# Fitting a nanobody to a bacterial HPt domain

The most distinctive residue at this site was a loop glutamate on the target, a bacterial HPt domain-containing protein. The starting nanobody held it through hydrogen bonds from its own CDR2 backbone.

Target sequence: MTDTPIHSTLAHDPEFRDLVSAFVEELSARTGRIVNSIGRGDLDAAADLLHQLKGAAGIYGFNPIYQAAAEVEKLARDGSSEISERAKDLASLCKRATSTPE

Starting nanobody: QVQLVESGGGLVQAGGSLRLSCVVSGSLFRKAYMGWYRQAPGKQRELVAAIGRRGGGLYVDSVKGRFTISKDNAKKTVYLQMNSLKPEDTADYFCNLIVIGRGVFRVWGQGTQVTVSS

Structure prediction before any mutation:
């Protein structure tokens, strides 16, 4: 299976490259906190963290992560039984993110 | 030691303008990345704008064309010029400083309230 990288729409611009890189470096910690919150049943905390991830992903040019975070945020607010599986899918998607240009 | 102090909030009618300022104390200003966040009543804090090291701005879609982030290195100050304000812009606005590196350093200001009446 090919594990295709996800590139930021800003990755080519040296003005913002460091900001994009900082966001990518934070992703594993962000998704870890989300998964842990879900695992302990704290869906309010998960929704808060997902909202923050969604906003940052949008501004730093990672539309696939923006869209996935928005979906999981809705599941957290709805109390959906699918949230644990979908949060792991989000974490897997975030592992594909890179700050390098395409 | 770094401190961030926001100012410039207030009450304004829809369509009006405000300029927020964030004064940074300490030596990290030129090396750090700065941004503005907001938190509306009953909602989570969200990123609004970020500024690159050479002054280029990034904006969420809801404020593009209306808000401008800028900085003055000599004054160690980051600004958010907010034009064409709407009631949905009502929030506490916070500036934020980020030092590059995974989770190493993030500093928040105390916030400044912006209220936009219709």
């Amino acid at each position: 299976m090919t594990d295709t990288p996800i590139h930021s729409t800003l990755a080519h611009d040296p003005e913002f490259r460091d900001l994009v890189s900082a966001f990518v470096e934070e992703l594993s910690a962000r998704t870890g906190r989300i998964v842990n919150s879900i695992g302990r049943g704290d869906l309010d905390a998960a929704a808060d963290l997902l909202h923050q991830l969604k906003g940052a992903a949008g501004i730093y040019g990672f539309n696939p992560i923006y869209q996935a975070a928005a979906e999981v945020e809705k599941l957290a607010r709805d109390g959906s039984s699918e949230i644990s599986e979908r949060a792991k899918d989000l974490a897997s998607l975030c592992k594909r993110a890179t700050s390098t240009p395409e | 030691q770094v401190q961030l102090v926001e100012s410039g909030g207030g009450l304004v009618q829809a369509g009006g303008s405000l300029r927020l300022s964030c004064v940074v104390s300490g030596s990290l200003f030129r090396k750090a990345y700065m941004g503005w966040y907001r938190q509306a009543p009953g909602k989570q804090r969200e990123l609004v704008a970020a500024i690159g090291r050479r002054g280029g701005g990034l904006y969420v879609d809801s404020v593009k064309g209306r808000f401008t982030i800028s900085k003055d290195n000599a004054k160690k100050t980051v600004y958010l010029q907010m034009n064409s304000l709407k009631p949905e812009d009502t929030a506490d606005y916070f500036c934020n400083l980020i030092v590059i590196g995974r989770g190493v350093f993030r500093v928040w200001g105390q916030g400044t309230q912006v209220t936009v009446s219709s």

All structures and binding outcomes here came from computation, and none was measured. Numbering runs sequentially along each chain, not by an antibody scheme.

Besides that glutamate, E15, the target offered a hydrophobic patch (L10, F16, L19, I59, Y60) and the helical acids D18, E25 and E26. Every replacement was made in the best nanobody so far, called the parent.

## 1. L to M at position 58

L58, in CDR2, rested against target L10, F16, I59 and Y60. For the methionine variant, we'd expect binding to be far weaker than the parent's. No reliable pose emerged, but the patch may have needed leucine's branched shape more than hydrophobicity alone.

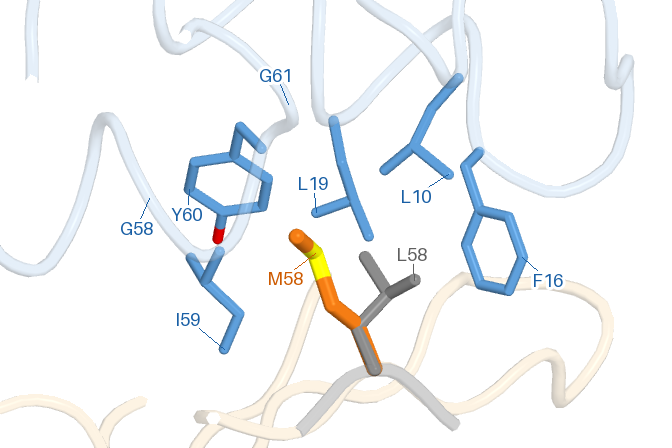
L to M at position 58, overlaid on the parent's pose, with the old side chain gray, the new one orange and target residues including L10, F16, I59 and Y60 blue. The close-ups each come from a single predicted structure, whose polar contacts are dashed; the description keeps to bonds found in a majority of the models.

## 2. G to S at position 52, Y to F at position 59

In CDR2, G52 grazed target E15, F16 and L19, while Y59 just reached target I59. Binding-wise, the variant was predicted to be impaired. S52 hydrogen-bonded to target E15 and met F16, but binder R54 and G55 lost their backbone bonds to E15. The serine may have disturbed the loop's grip, though this pair alone could not show that.

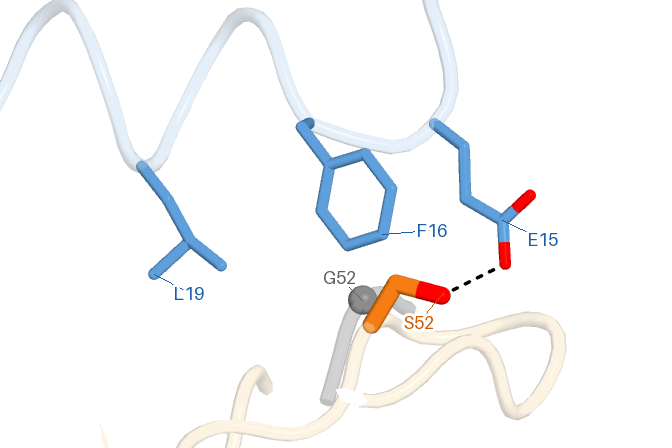
G to S at position 52, beside target E15, F16 and L19.

## 3. G to L at position 52

Leucine replaced the glycine lying close to target E15, F16 and L19. With this replacement, binding would probably be severely compromised. The complex could not be placed with confidence, plausibly because there was no room for a side chain, even a hydrophobic one.

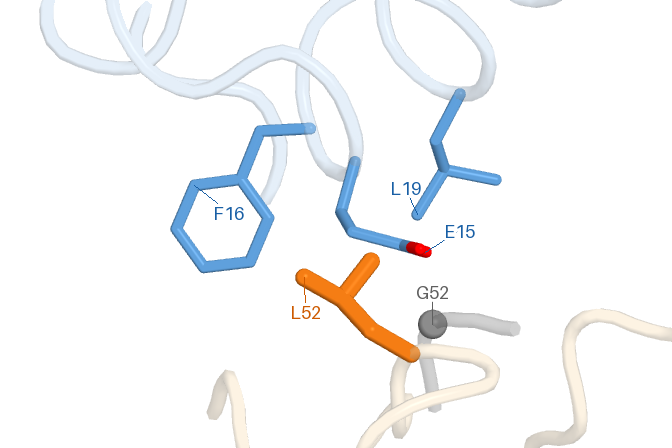
G to L at position 52, with target E15, F16 and L19.

## 4. G to V at position 56

G56, in CDR2, bonded to target E15 through its backbone. The valine variant was predicted to bind less avidly than the parent. There was no dependable pose to inspect, but a β-branched residue may have resisted a turn that glycine made easily.

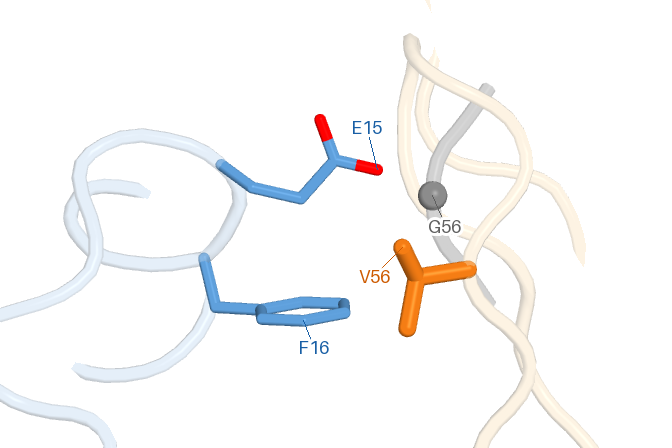
G to V at position 56, near target E15 and F16.

## 5. Y to F at position 59

This removed the hydroxyl from binder Y59, which only brushed target I59. We'd expect binding on par with the parent's. F59 kept the same marginal contact, so the hydroxyl seemed dispensable, which pointed to serine as the problem in design 2.

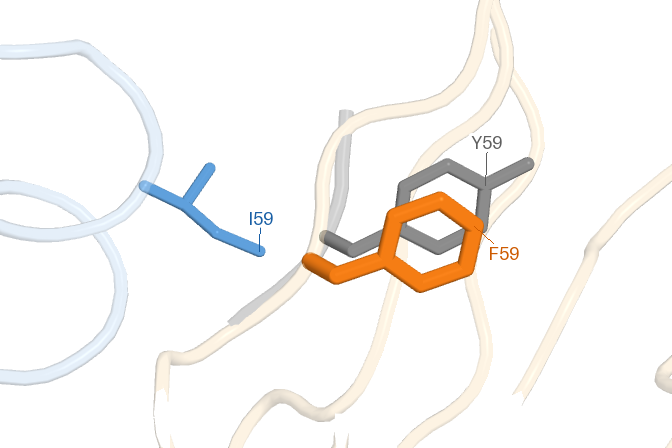
Y to F at position 59, next to target I59.

## 6. L to T at position 58

Threonine replaced the leucine seated on target L10, F16, I59 and Y60. Predicted binding was greatly impaired, and no trustworthy pose remained. Shorter and more polar, threonine probably left the patch poorly covered.

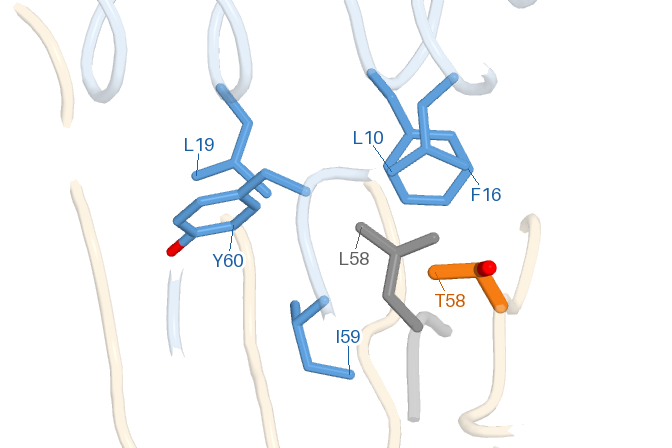
L to T at position 58, facing target L10, F16, L19, I59 and Y60.

## 7. R to K at position 54, Y to R at position 59

R54, in CDR2, lay against target E15 and bonded to it through the backbone, while Y59 skimmed target I59. With both replacements, binding would probably be about the same. K54 and R59 preserved those contacts, as binder V60 gained target I59 and binder L58 lost target Y60. A backbone bond need not depend on the side chain, which may explain the tolerance for lysine.

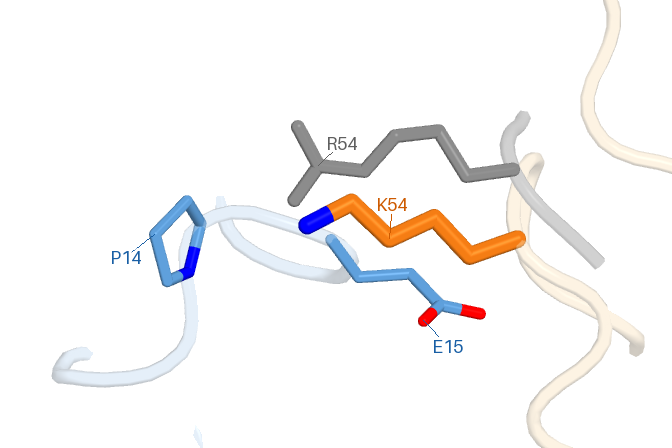
R to K at position 54, with target P14 and E15.

## 8. G to D at position 52

Aspartate went in where G52 lightly met target E15, F16 and L19. This variant was expected to bind far less avidly than the parent. It gave no convincing pose. Crowding was the likely cause, as with leucine, perhaps worsened by repulsion from target E15.

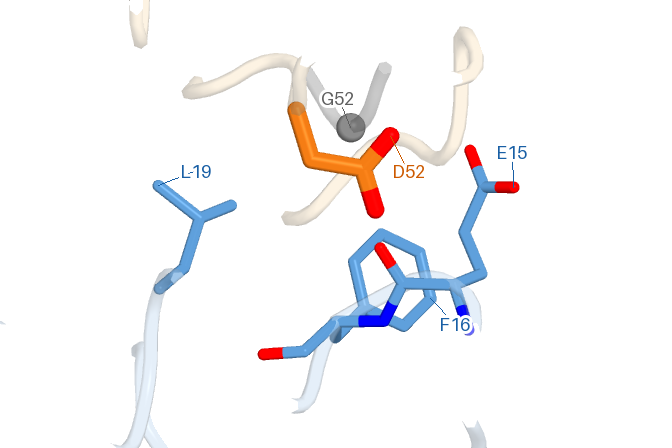
G to D at position 52, overlaid on the parent's pose near target E15, F16 and L19.

## 9. R to G at position 102

R102, in CDR3, made only glancing contact with target E25. For the glycine variant, we'd expect binding similar to the parent's. G102 had no consistent partner, suggesting that the arginine had added little despite the nearby acid. The starting nanobody remained the parent.

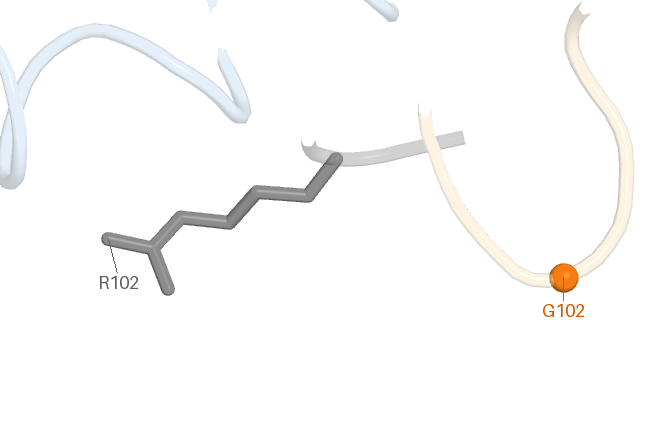
R to G at position 102, with the parent overlaid on the new pose and no target residue near enough to draw.

## 10. I to V at position 100

I100, in CDR3, scarcely reached target D18. Binding-wise, the valine variant was predicted to be improved, and it became the parent. V100 settled against D18, binder Q44 lost target H51, and binder R106 was no longer close to the like-charged target R30. The smaller side chain may have let CDR3 seat more comfortably.

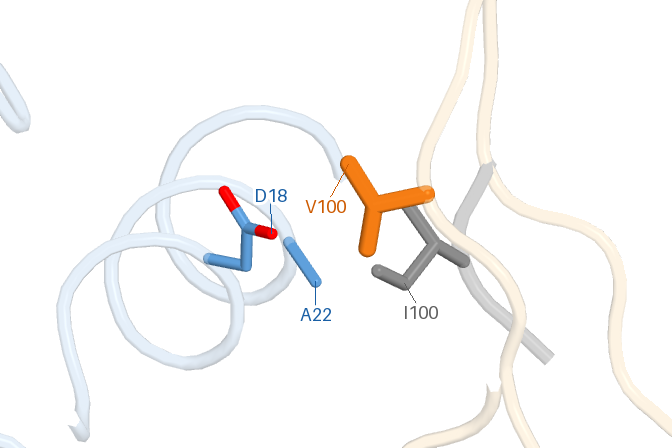
I to V at position 100, with target D18 and A22.

## 11. Y to M at position 33, I to Y at position 98

Y33, in CDR1, hydrogen-bonded to target D18 and leaned on D18 and L19. I98, in CDR3, also met L19. With these replacements, binding would probably be largely untouched, so the parent stayed.

M33 kept the packing without the hydrogen bond, while Y98 reached target A22 and bonded to E25. Binder A50 gained target L19, and binder V104 lost A22. Gains and losses may have cancelled.

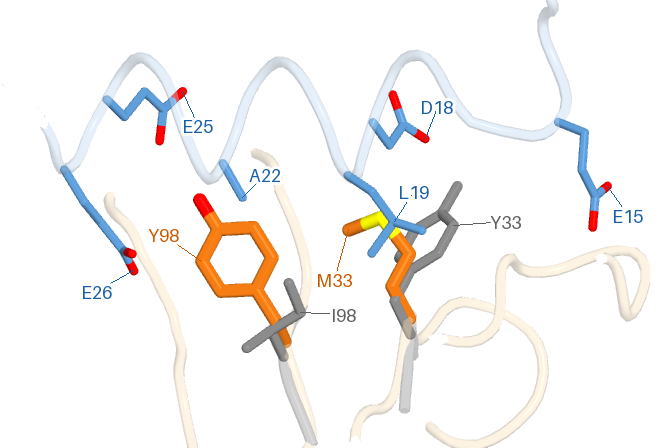
Y to M at position 33 and I to Y at position 98, with target residues including D18, L19, A22 and E25.

## 12. L to G at position 58, I to S at position 98

L58 covered target L10, F16, I59 and Y60, and I98 touched target L19. The variant was predicted to bind far less avidly than the parent, with no reliable pose. Neither replacement was isolated, but stripping the leucine from the patch fitted the earlier losses at position 58.

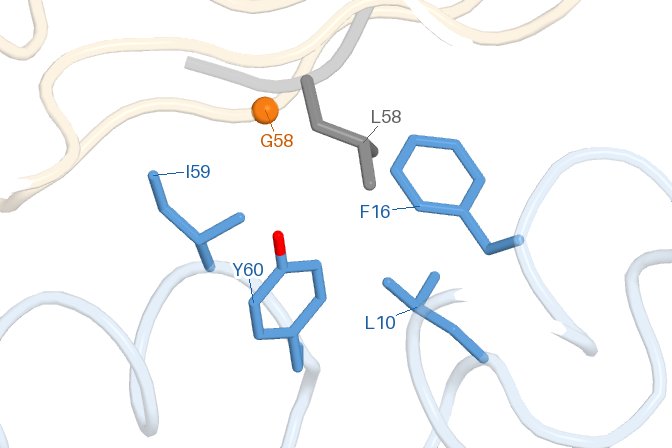
L to G at position 58, opposite target L10, F16, I59 and Y60.

## 13. R to K at position 54, Y to W at position 59

R54's backbone bonded to target E15, and Y59 grazed target I59. For this pair, we'd expect binding weaker than the parent's. K54 kept the bond and lay against E15, while W59 stayed peripheral. Binder Y33 traded its hydrogen bond with target D18 for one with the E15 backbone. Since lysine was tolerated in design 7, tryptophan's bulk was the likelier cause, though its own contacts did not explain the loss.

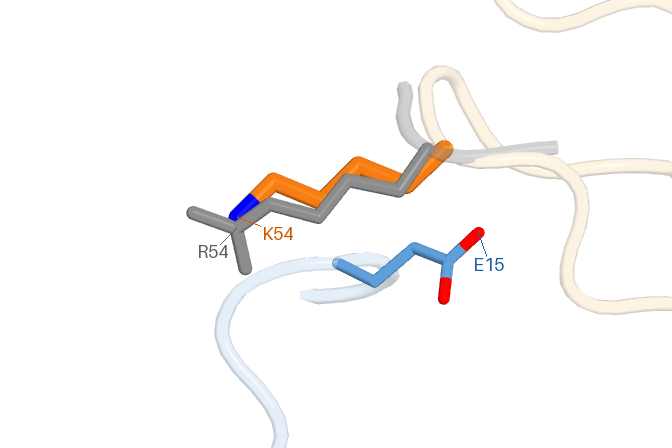
R to K at position 54, beside target E15.

## 14. G to Y at position 52, G to L at position 55

G52 brushed target E15 and F16, and G55's backbone bonded to E15. Modelled binding was heavily impaired, and no pose could be trusted. Tyrosine probably crowded position 52, leaving the separate effect of L55 unknown.

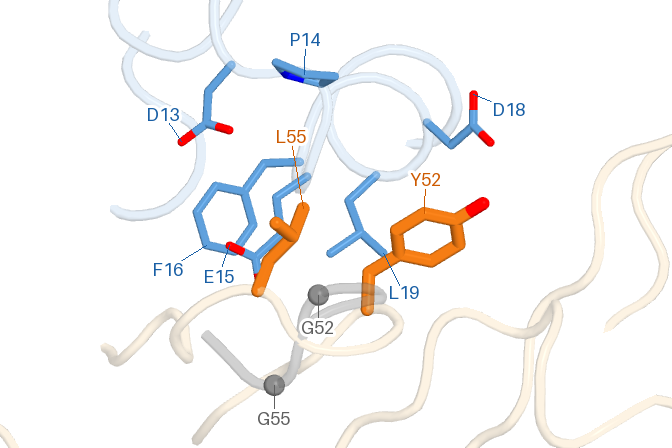
G to Y at position 52 and G to L at position 55, overlaid on the parent's pose, with target residues including E15, F16 and L19.

## 15. G to R at position 52

Arginine replaced the glycine skirting target E15 and F16. With this replacement, binding would probably be badly compromised. The pose was unresolved. Even a charge complementary to E15 apparently could not make up for the added bulk.

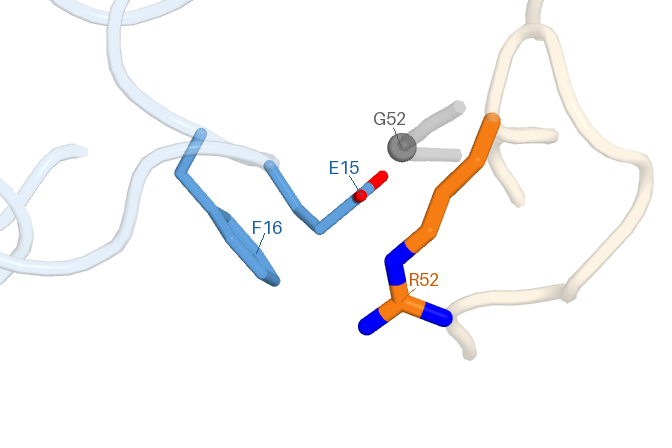
G to R at position 52, near target E15 and F16.

## 16. A to P at position 50, V to I at position 104

A50, in CDR2, only just reached target L19 and Y60, while V104, in CDR3, sat on target A22. The variant was predicted to bind far more avidly than the parent, and both replacements were carried forward.

P50 nestled against target I59 and Y60, and I104 spanned target A22 and E26. Each added a little nonpolar bulk that may have filled a gap, and proline may also have stiffened the backbone. Neither could be credited alone.

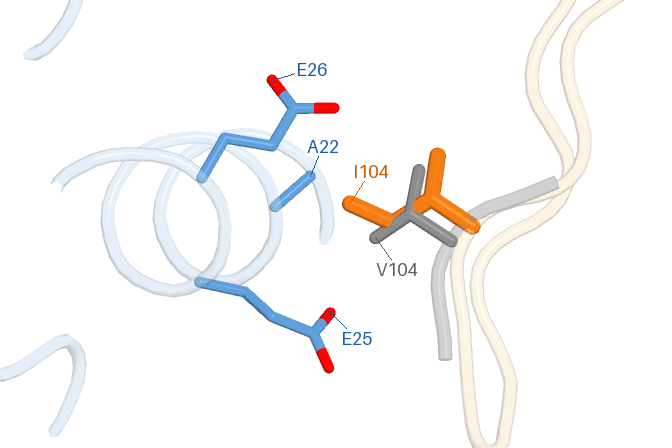
V to I at position 104, with target A22, E25 and E26.

## 17. I to T at position 98

I98 rested on target L19. For the threonine variant, we'd expect binding stronger than the parent's, and it was kept. T98 made no lasting target contact, so the contacts did not explain the gain. A smaller residue that was still β-branched may have helped CDR3 settle.

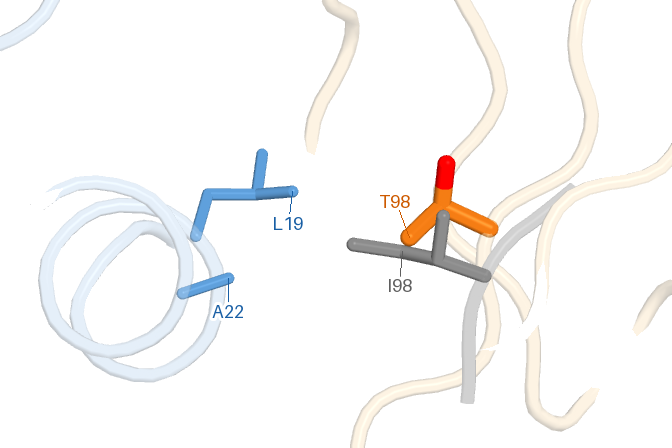
I to T at position 98, near target L19 and A22.

## What this target wants from a binder

The best design was design 17, carrying P50, T98, V100 and I104. It had a confidently modelled interface and was predicted to bind far better than the start.

Final nanobody: QVQLVESGGGLVQAGGSLRLSCVVSGSLFRKAYMGWYRQAPGKQRELVAPIGRRGGGLYVDSVKGRFTISKDNAKKTVYLQMNSLKPEDTADYFCNLTVVGRGIFRVWGQGTQVTVSS

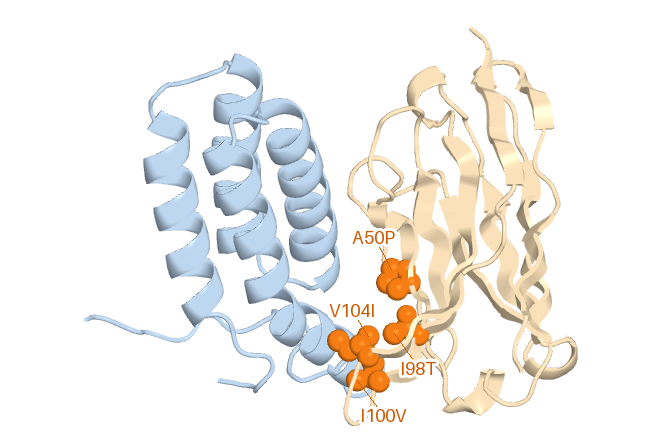
The whole final complex, with the target pale blue, the binder pale orange and side chains that differ from the start as orange spheres.

The predictions favored close nonpolar cover of the target's hydrophobic patch: binder L58 on L10, F16, I59 and Y60, supported by binder L47, P50 and V60. They also favored a compact CDR2, with glycines at 52 and 56 and the backbone of 54 to 56 holding target E15.

Along the acidic helix, binder Y33 hydrogen-bonded to target D18, while binder R53 and R106 formed salt bridges with D18 and E26, respectively. CDR3 did best with threonine at 98, valine at 100 and, alongside P50, isoleucine at 104. In the framework, the R45 backbone, E46 and D61 bonded to target Q52, H51 and Y66, respectively, though these positions were never varied.

The predictions argued against every side chain tried at binder position 52, every substitute tried for L58, valine at 56 and possibly tryptophan at 59. Lysine at 54, phenylalanine or arginine at 59 and glycine at 102 appeared in designs with no predicted gain or loss. Overall, they favored small adjustments of fit around an intact CDR2 grip.